# Fitting a nanobody to a RelE/ParE family toxin

The site on this type II toxin-antitoxin system RelE/ParE family toxin from Bacillota posed a mixed chemical problem: a binder had to cover hydrophobic strand residues while accommodating the carboxylates around them. All structures and changes in binding described here were predicted, not measured.

Target sequence: MKVLVDQSVFLFLKENKISISKEIKEIISSLKNFPKMYPRIANDDSIRHFFIKNIEFGYMIDEDKIIIADCKFTKSNKTLKIKRYLNKLTNR

Starting nanobody sequence: QLQLVESGGGLVQAGGSMRLSCAASRNIINYYMGWHRQAPGKQRELVAKILYSSTDYADSVKGRFTISRDNTKNTVYLQMNSLKVEDTAVYYCAAYRRFRSQTYWGQGTQVTVSS

Numbering ran sequentially along each chain, not by an antibody scheme. Initially, the nanobody's CDR1 reached target Asp6 and Ser46, CDR2 covered target Met60, and CDR3 spanned target Ile41 and Asp70. Each trial mutated the current lead, and only improvements were carried forward.

## 1. I28V, S54R, R98G

Against the starting design, I28V, S54R and R98G likely lost heavily on binding. Binder Ile28 and Ser54 had made little or no contact, whereas Arg98 had paired with target Asp45. Deleting that charge plausibly hurt, although no reliable complex emerged.

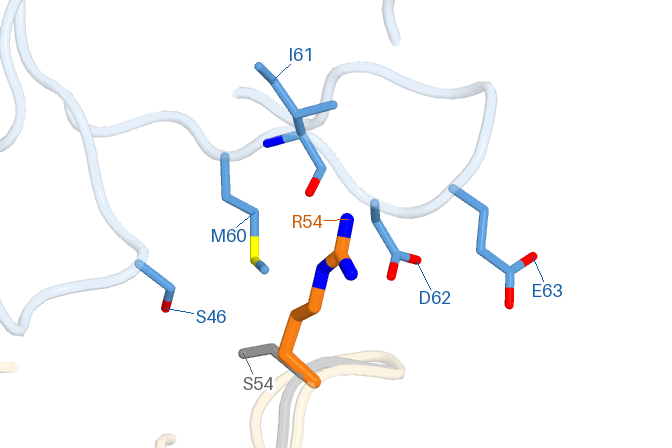
S54R overlaid on the earlier pose, with the old side chain gray, the new one orange and target residues, including Ser46, Met60 and Asp62, blue. Here and below, any dashes link polar atoms that lie close in one sampled model; some don't hold up in repeat predictions, and the text doesn't count them.

## 2. I28T, L51F, S54R

Engineered into the starting design, I28T, L51F and S54R tightened predicted binding, giving a new lead. Binder Arg54 lay against target Ser46 and Met60, which serine had only grazed, so its longer side chain may have helped. Binder Phe51 kept leucine's contacts with target Ile47 and Met60, while Thr28 found no steady partner.

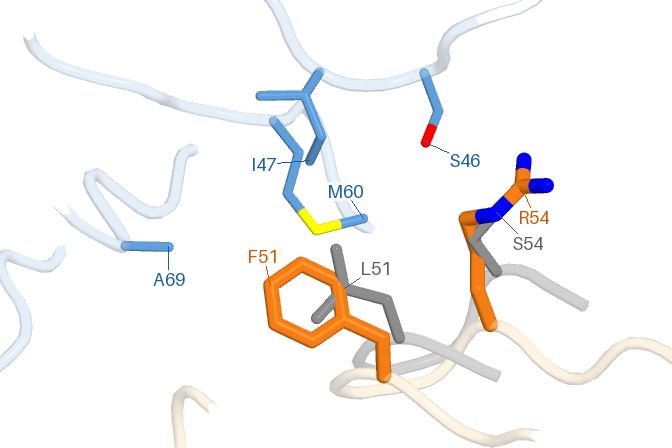
L51F and S54R beside target Ser46, Ile47 and Met60.

## 3. Y32N, R97Y, F99L

With Y32N, R97Y and F99L, modelled binding deteriorated sharply. The mutations removed binder Arg97's charge beside target Asp70 and the Phe99 ring covering target Ile41, Glu56–Gly58 and Asp70–Lys72. No dependable pose remained to show new contacts.

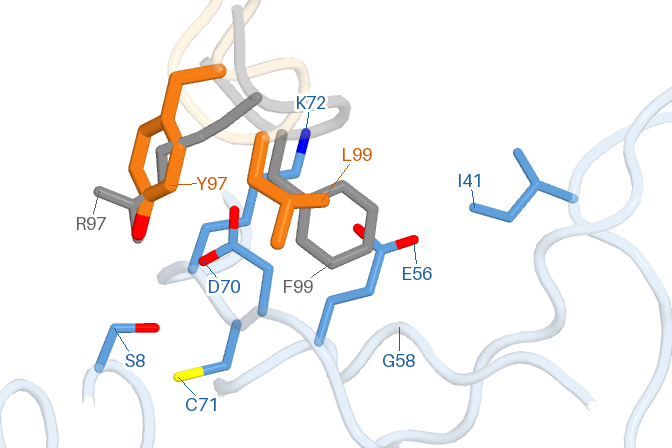
F99L and R97Y overlaid on the earlier pose near target Ile41, Gly58 and Asp70.

## 4. I29N, N30L

I29N with N30L was a predicted winner and entered the current lead. Binder Leu30 traded a hydrogen bond to target Ser8 for packing against Ser8 and Asp70, while Asn29 stayed peripheral. Binder Tyr32 and Ser53 gained hydrogen bonds to target Asp45 and Glu63, respectively, so the benefit may have been indirect, although binder Arg100 lost its salt bridge.

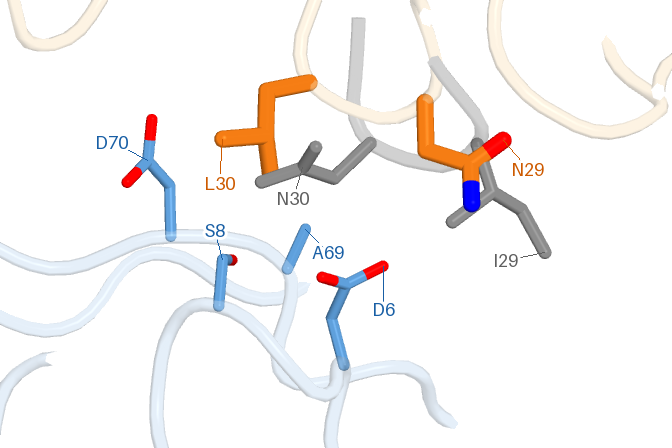
N30L and I29N near target Asp6, Ser8 and Asp70.

## 5. Y52W, S53Y, F99I

When Y52W, S53Y and F99I were introduced, the computed verdict was severe impairment. The nanobody could not be placed reliably. Tyrosine may have crowded the spot where binder Ser53 had hydrogen-bonded to target Asp62 and Glu63, and branched isoleucine lacked Phe99's flat packing face.

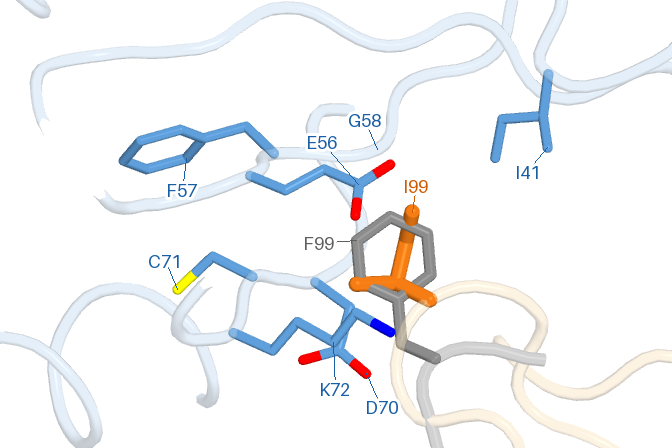
F99I near target Ile41, Phe57 and Gly58.

## 6. N29H, R98N

Carrying N29H and R98N, the binder was expected to fall far short of the current lead. Binder Asn29 had merely brushed target Asp6, making the loss of Arg98's reach and charge toward target Asp45 the likelier cause. The new pose was uncertain.

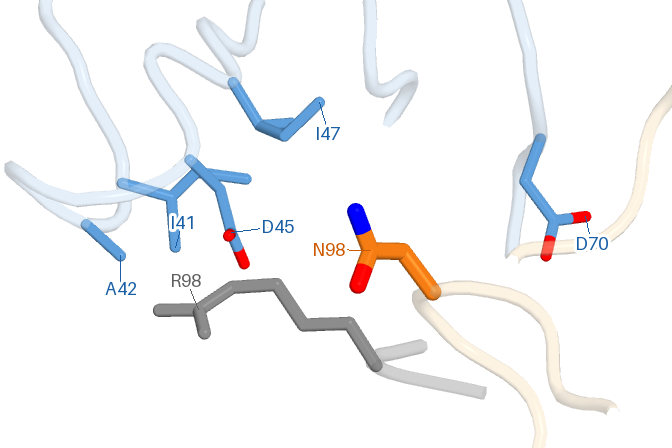
R98N near target Ile41, Asp45 and Ile47.

## 7. F51G, S53G, R98Y

Against the current lead, F51G, S53G and R98Y likely lost by a wide margin. No convincing complex formed, perhaps because the binder had surrendered its cover over target Ile47 and Met60, a hydroxyl beside target Asp62 and a countercharge for target Asp45.

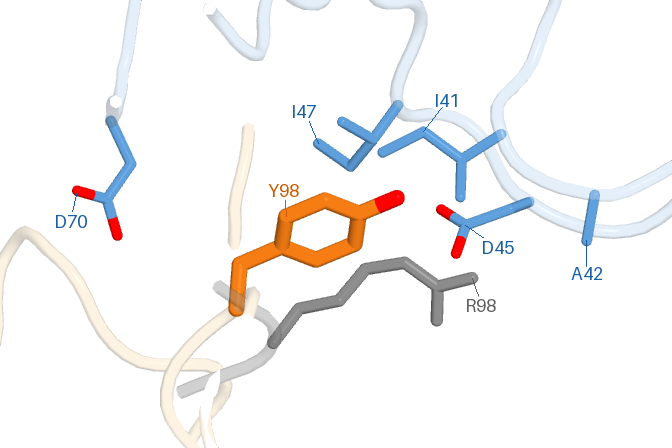
R98Y overlaid on the earlier pose near target Ile41, Asp45 and Ile47.

## 8. N29G, L30N, F51L

Built into the current lead, N29G, L30N and F51L strengthened predicted binding and were kept. The restored binder Asn30 hydrogen-bonded to target Ser8 and the Ala69 backbone, which leucine's side chain could not do. Binder Leu51 still covered target Met60, and Gly29 only skimmed target Asp6. The salt bridge to target Asp70 passed from binder Arg97 to Arg100, suggesting a rearrangement beyond the mutated residues.

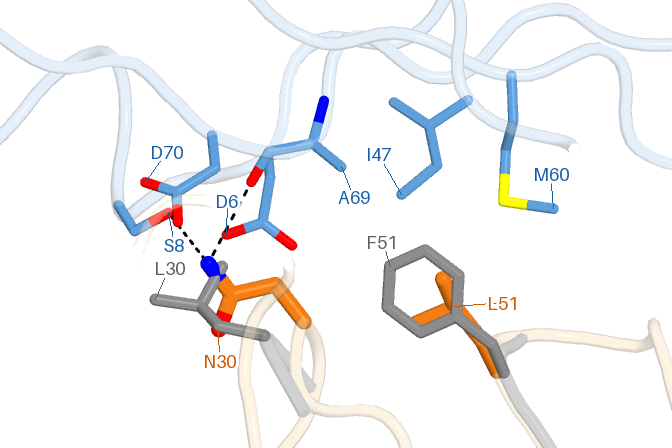
L30N and F51L near target Ser8, Met60 and Ala69.

## 9. Y52A, S53F, R100K

For Y52A, S53F and R100K, computed binding worsened greatly. The nanobody adopted a different pose: its Phe53 took the patch formerly under Phe99, and Ala52 moved to target Ile47. Binder Lys100 paired with target Glu63 instead of Asp70, near the like charge of target Lys65.

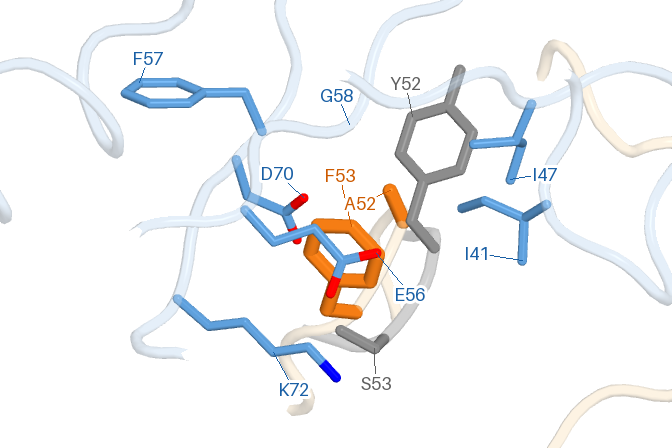
S53F and Y52A near target Ile47, Phe57 and Asp70, with the old binder overlaid on the new pose.

## 10. N30G, R97L, F99L

N30G, R97L and F99L together were a heavy predicted loser. Binder Gly30 lacked asparagine's hydrogen bonds, and Leu97 set a nonpolar group against target Asp70. Binder Leu99 no longer reached target Ile41, Phe57 or Gly58, suggesting that leucine underfilled this patch.

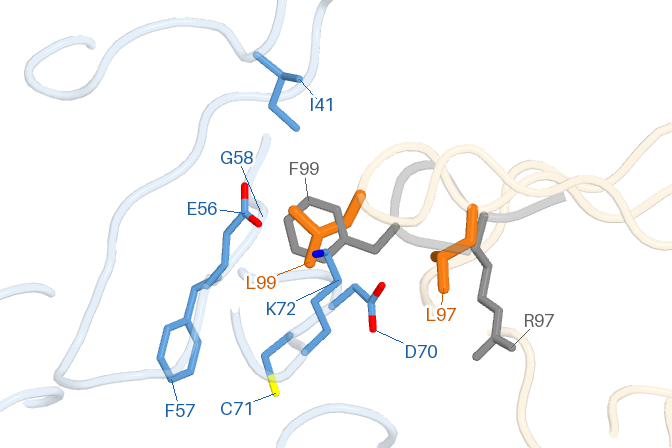
F99L and R97L near target Ile41, Phe57 and Asp70.

## 11. N30Y, F99Y

Introducing N30Y and F99Y brought a large predicted impairment. Binder Tyr99 kept phenylalanine's contacts and added a hydrogen bond to the target Gly58 backbone, while Tyr30 rested on target Ser8 without asparagine's hydrogen bonds. Either that loss or the cost of burying a hydroxyl could have been responsible.

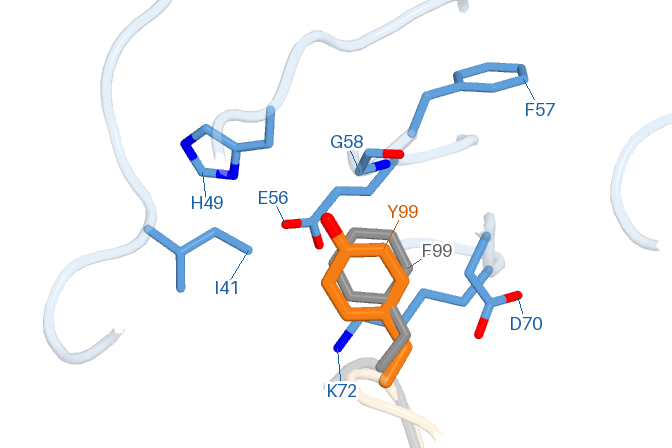
F99Y near target Ile41, His49 and Gly58.

## 12. Y52L, S53K, F99P

With Y52L, S53K and F99P included, the binder was expected to trail the current lead badly. It lost rings that had covered target Met60 and Phe57, and proline may have distorted CDR3. No trustworthy pose was found.

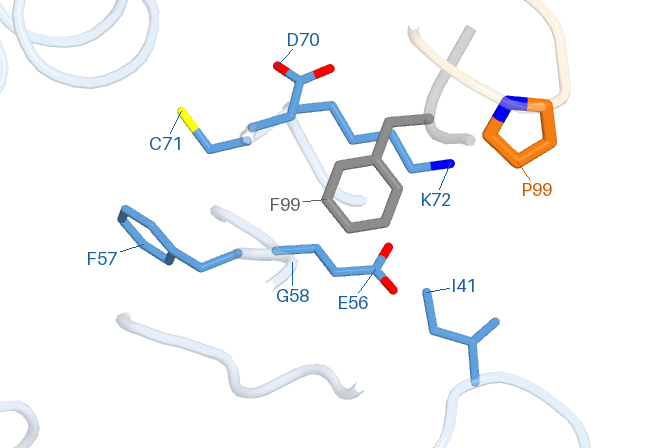
F99P overlaid on the earlier pose near target Phe57, Gly58 and Cys71.

## 13. R98Q, R100N

Compared with the current lead, R98Q and R100N likely bound far more weakly. Binder Gln98 touched target Ile41 and Asp44, while Asn100 made no lasting contact. The salt bridges to target Asp45 and Asp70 both vanished, suggesting that neutral amides were poor substitutes beside these acids.

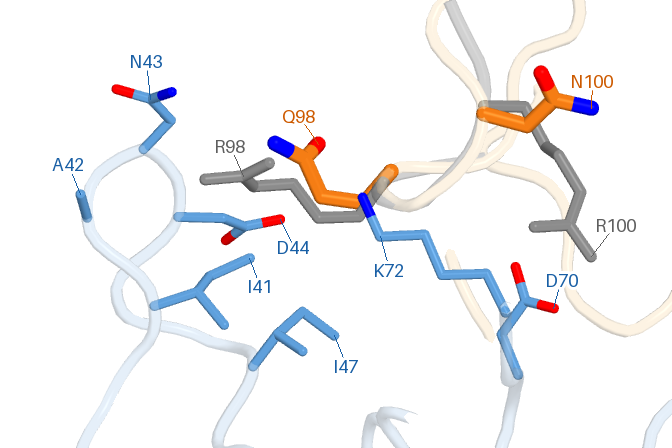
R98Q and R100N near target Ile41, Asp44 and Asp70.

## 14. S53G, R54S, R98G

Placed in the current lead, S53G, R54S and R98G greatly loosened modelled binding. The shorter side chains gave up a hydroxyl by target Asp62, bulk over target Met60 and charge by target Asp45, plausibly explaining the unresolved pose.

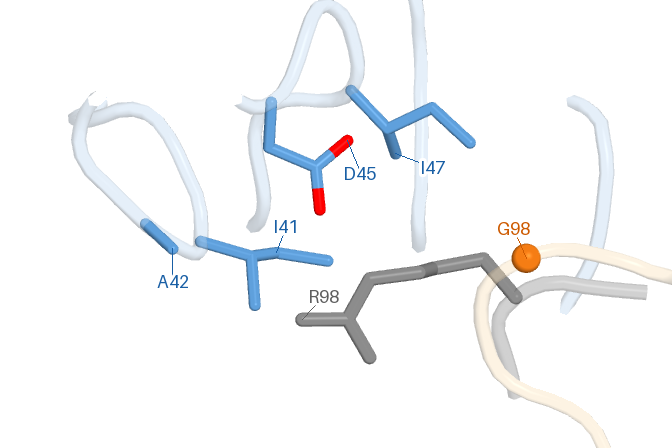
R98G overlaid on the earlier pose near target Ile41, Asp45 and Ile47.

## 15. N30L, R54Y

After N30L and R54Y, predicted binding deteriorated steeply. Binder Leu30 kept only packing against target Asp6, while Tyr54 left target Met60 and Asp62 and hydrogen-bonded to the target Asp44 backbone. Leu30 had accompanied a gain in trial 4, so the arginine's loss or the changed neighbors may have mattered more.

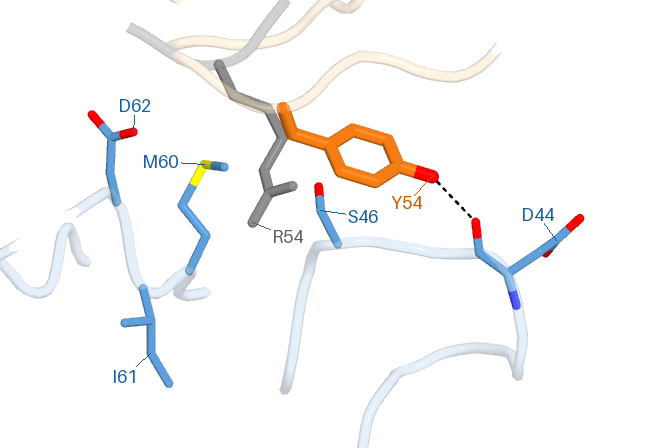
R54Y near target Asp44, Ser46 and Met60.

## 16. Y52I, R98W

Y52I with R98W was a predicted loser by a large margin. Binder Ile52 lacked tyrosine's hydrogen bond to target Asp6, and Trp98 spread onto target Gly58–Met60 without bridging to Asp45. The pose shifted, and the extra packing apparently failed to repay the lost polar contacts.

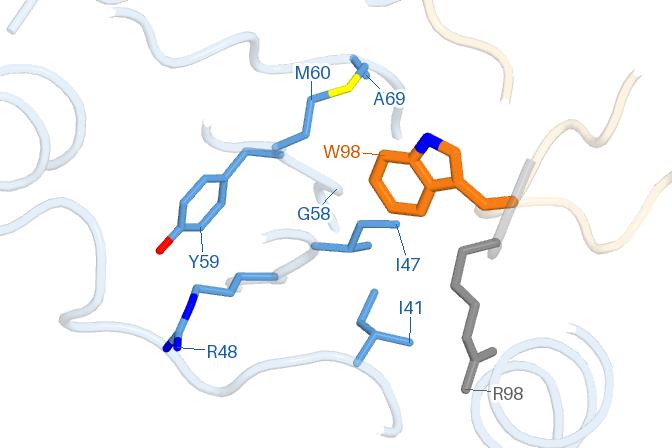
R98W near target Ile41, Ile47 and Met60, with the old binder overlaid on the new pose.

## 17. N30D, L51H

Once N30D and L51H were introduced, the computed result was much poorer binding. No reliable pose emerged. In the previous arrangement, binder Asp30 would have faced the like charge of target Asp6, and polar His51 the hydrophobic target Met60, both plausible mismatches.

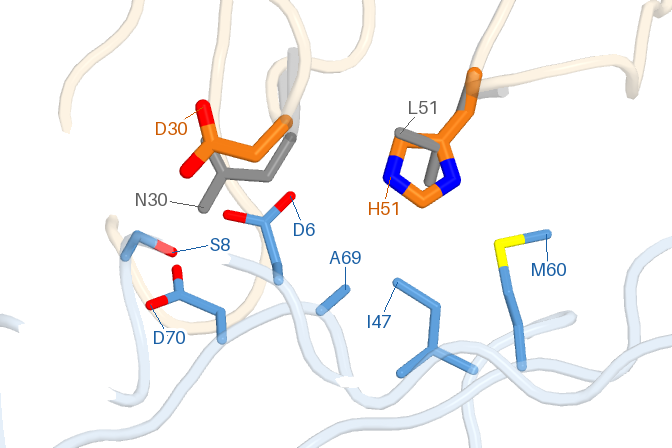
N30D and L51H overlaid on the earlier pose near target Asp6, Met60 and Asp70.

## 18. Y32F, S53R, R54F

Bearing Y32F, S53R and R54F, the binder was expected to underperform the current lead severely. Its placement became uncertain, possibly because it lacked the Tyr32 hydroxyl for target Ser46 and the compact Ser53 for target Asp62 and Glu63.

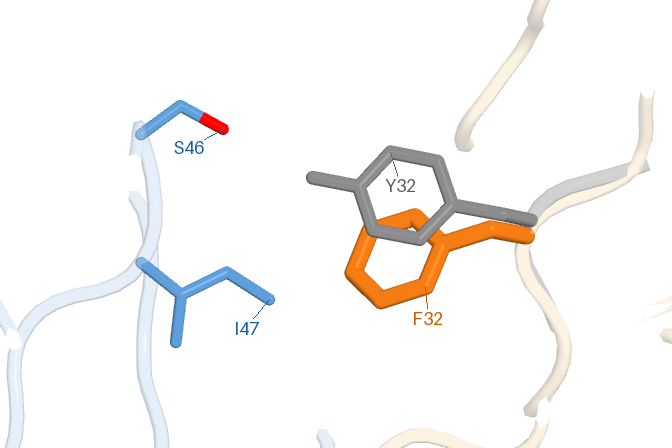
Y32F overlaid on the earlier pose near target Ser46 and Ile47.

## 19. Y32T, Y52L, R100T

Against the current lead, Y32T, Y52L and R100T likely lost substantially. The binder's tyrosines had combined packing with hydrogen bonds to target Ser46 and Asp6, and its arginine had paired with target Asp70. The smaller replacements probably could not fill those roles, and no credible complex resulted.

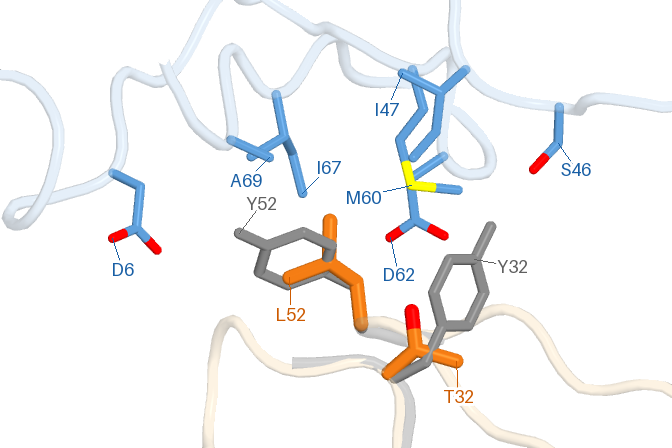
Y52L and Y32T overlaid on the earlier pose near target Asp6, Ser46 and Met60.

## The resulting design

The best design came from trial 8 and was predicted to bind far better than the start, with moderate confidence in its interface. Its net mutations were I28T, I29G and S54R.

Final sequence: QLQLVESGGGLVQAGGSMRLSCAASRNTGNYYMGWHRQAPGKQRELVAKILYSRTDYADSVKGRFTISRDNTKNTVYLQMNSLKVEDTAVYYCAAYRRFRSQTYWGQGTQVTVSS

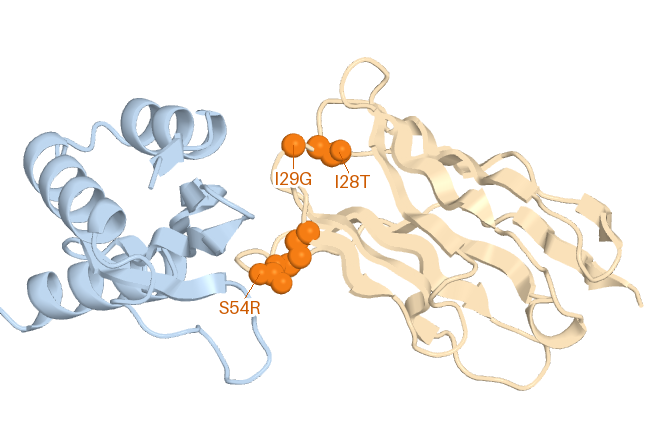
The whole final complex, with the target pale blue, the binder pale orange and side chains differing from the start as orange spheres.

Because mutations always came in groups, individual preferences remained inferences. In the binder's CDR3, the predictions favored the flat ring of Phe99 across target Glu56–Gly58 and Asp70–Lys72, flanked by the long cations Arg98 and Arg100 for target Asp45 and Asp70. In CDR2, they favored leucine or phenylalanine at 51, Tyr52 and the long Arg54 around target Met60, with a small hydroxyl at 53 for target Asp62 and Glu63. In CDR1, they favored Tyr32 beside target Ser46 and a neutral amide at 30 for target Ser8 and Ala69, although leucine served in one background. Binder positions 28 and 29 tolerated change. The predictions disfavored combinations that neutralized the contacting arginines, replaced the aromatic residues, enlarged Ser53 or placed an acid beside target Asp6.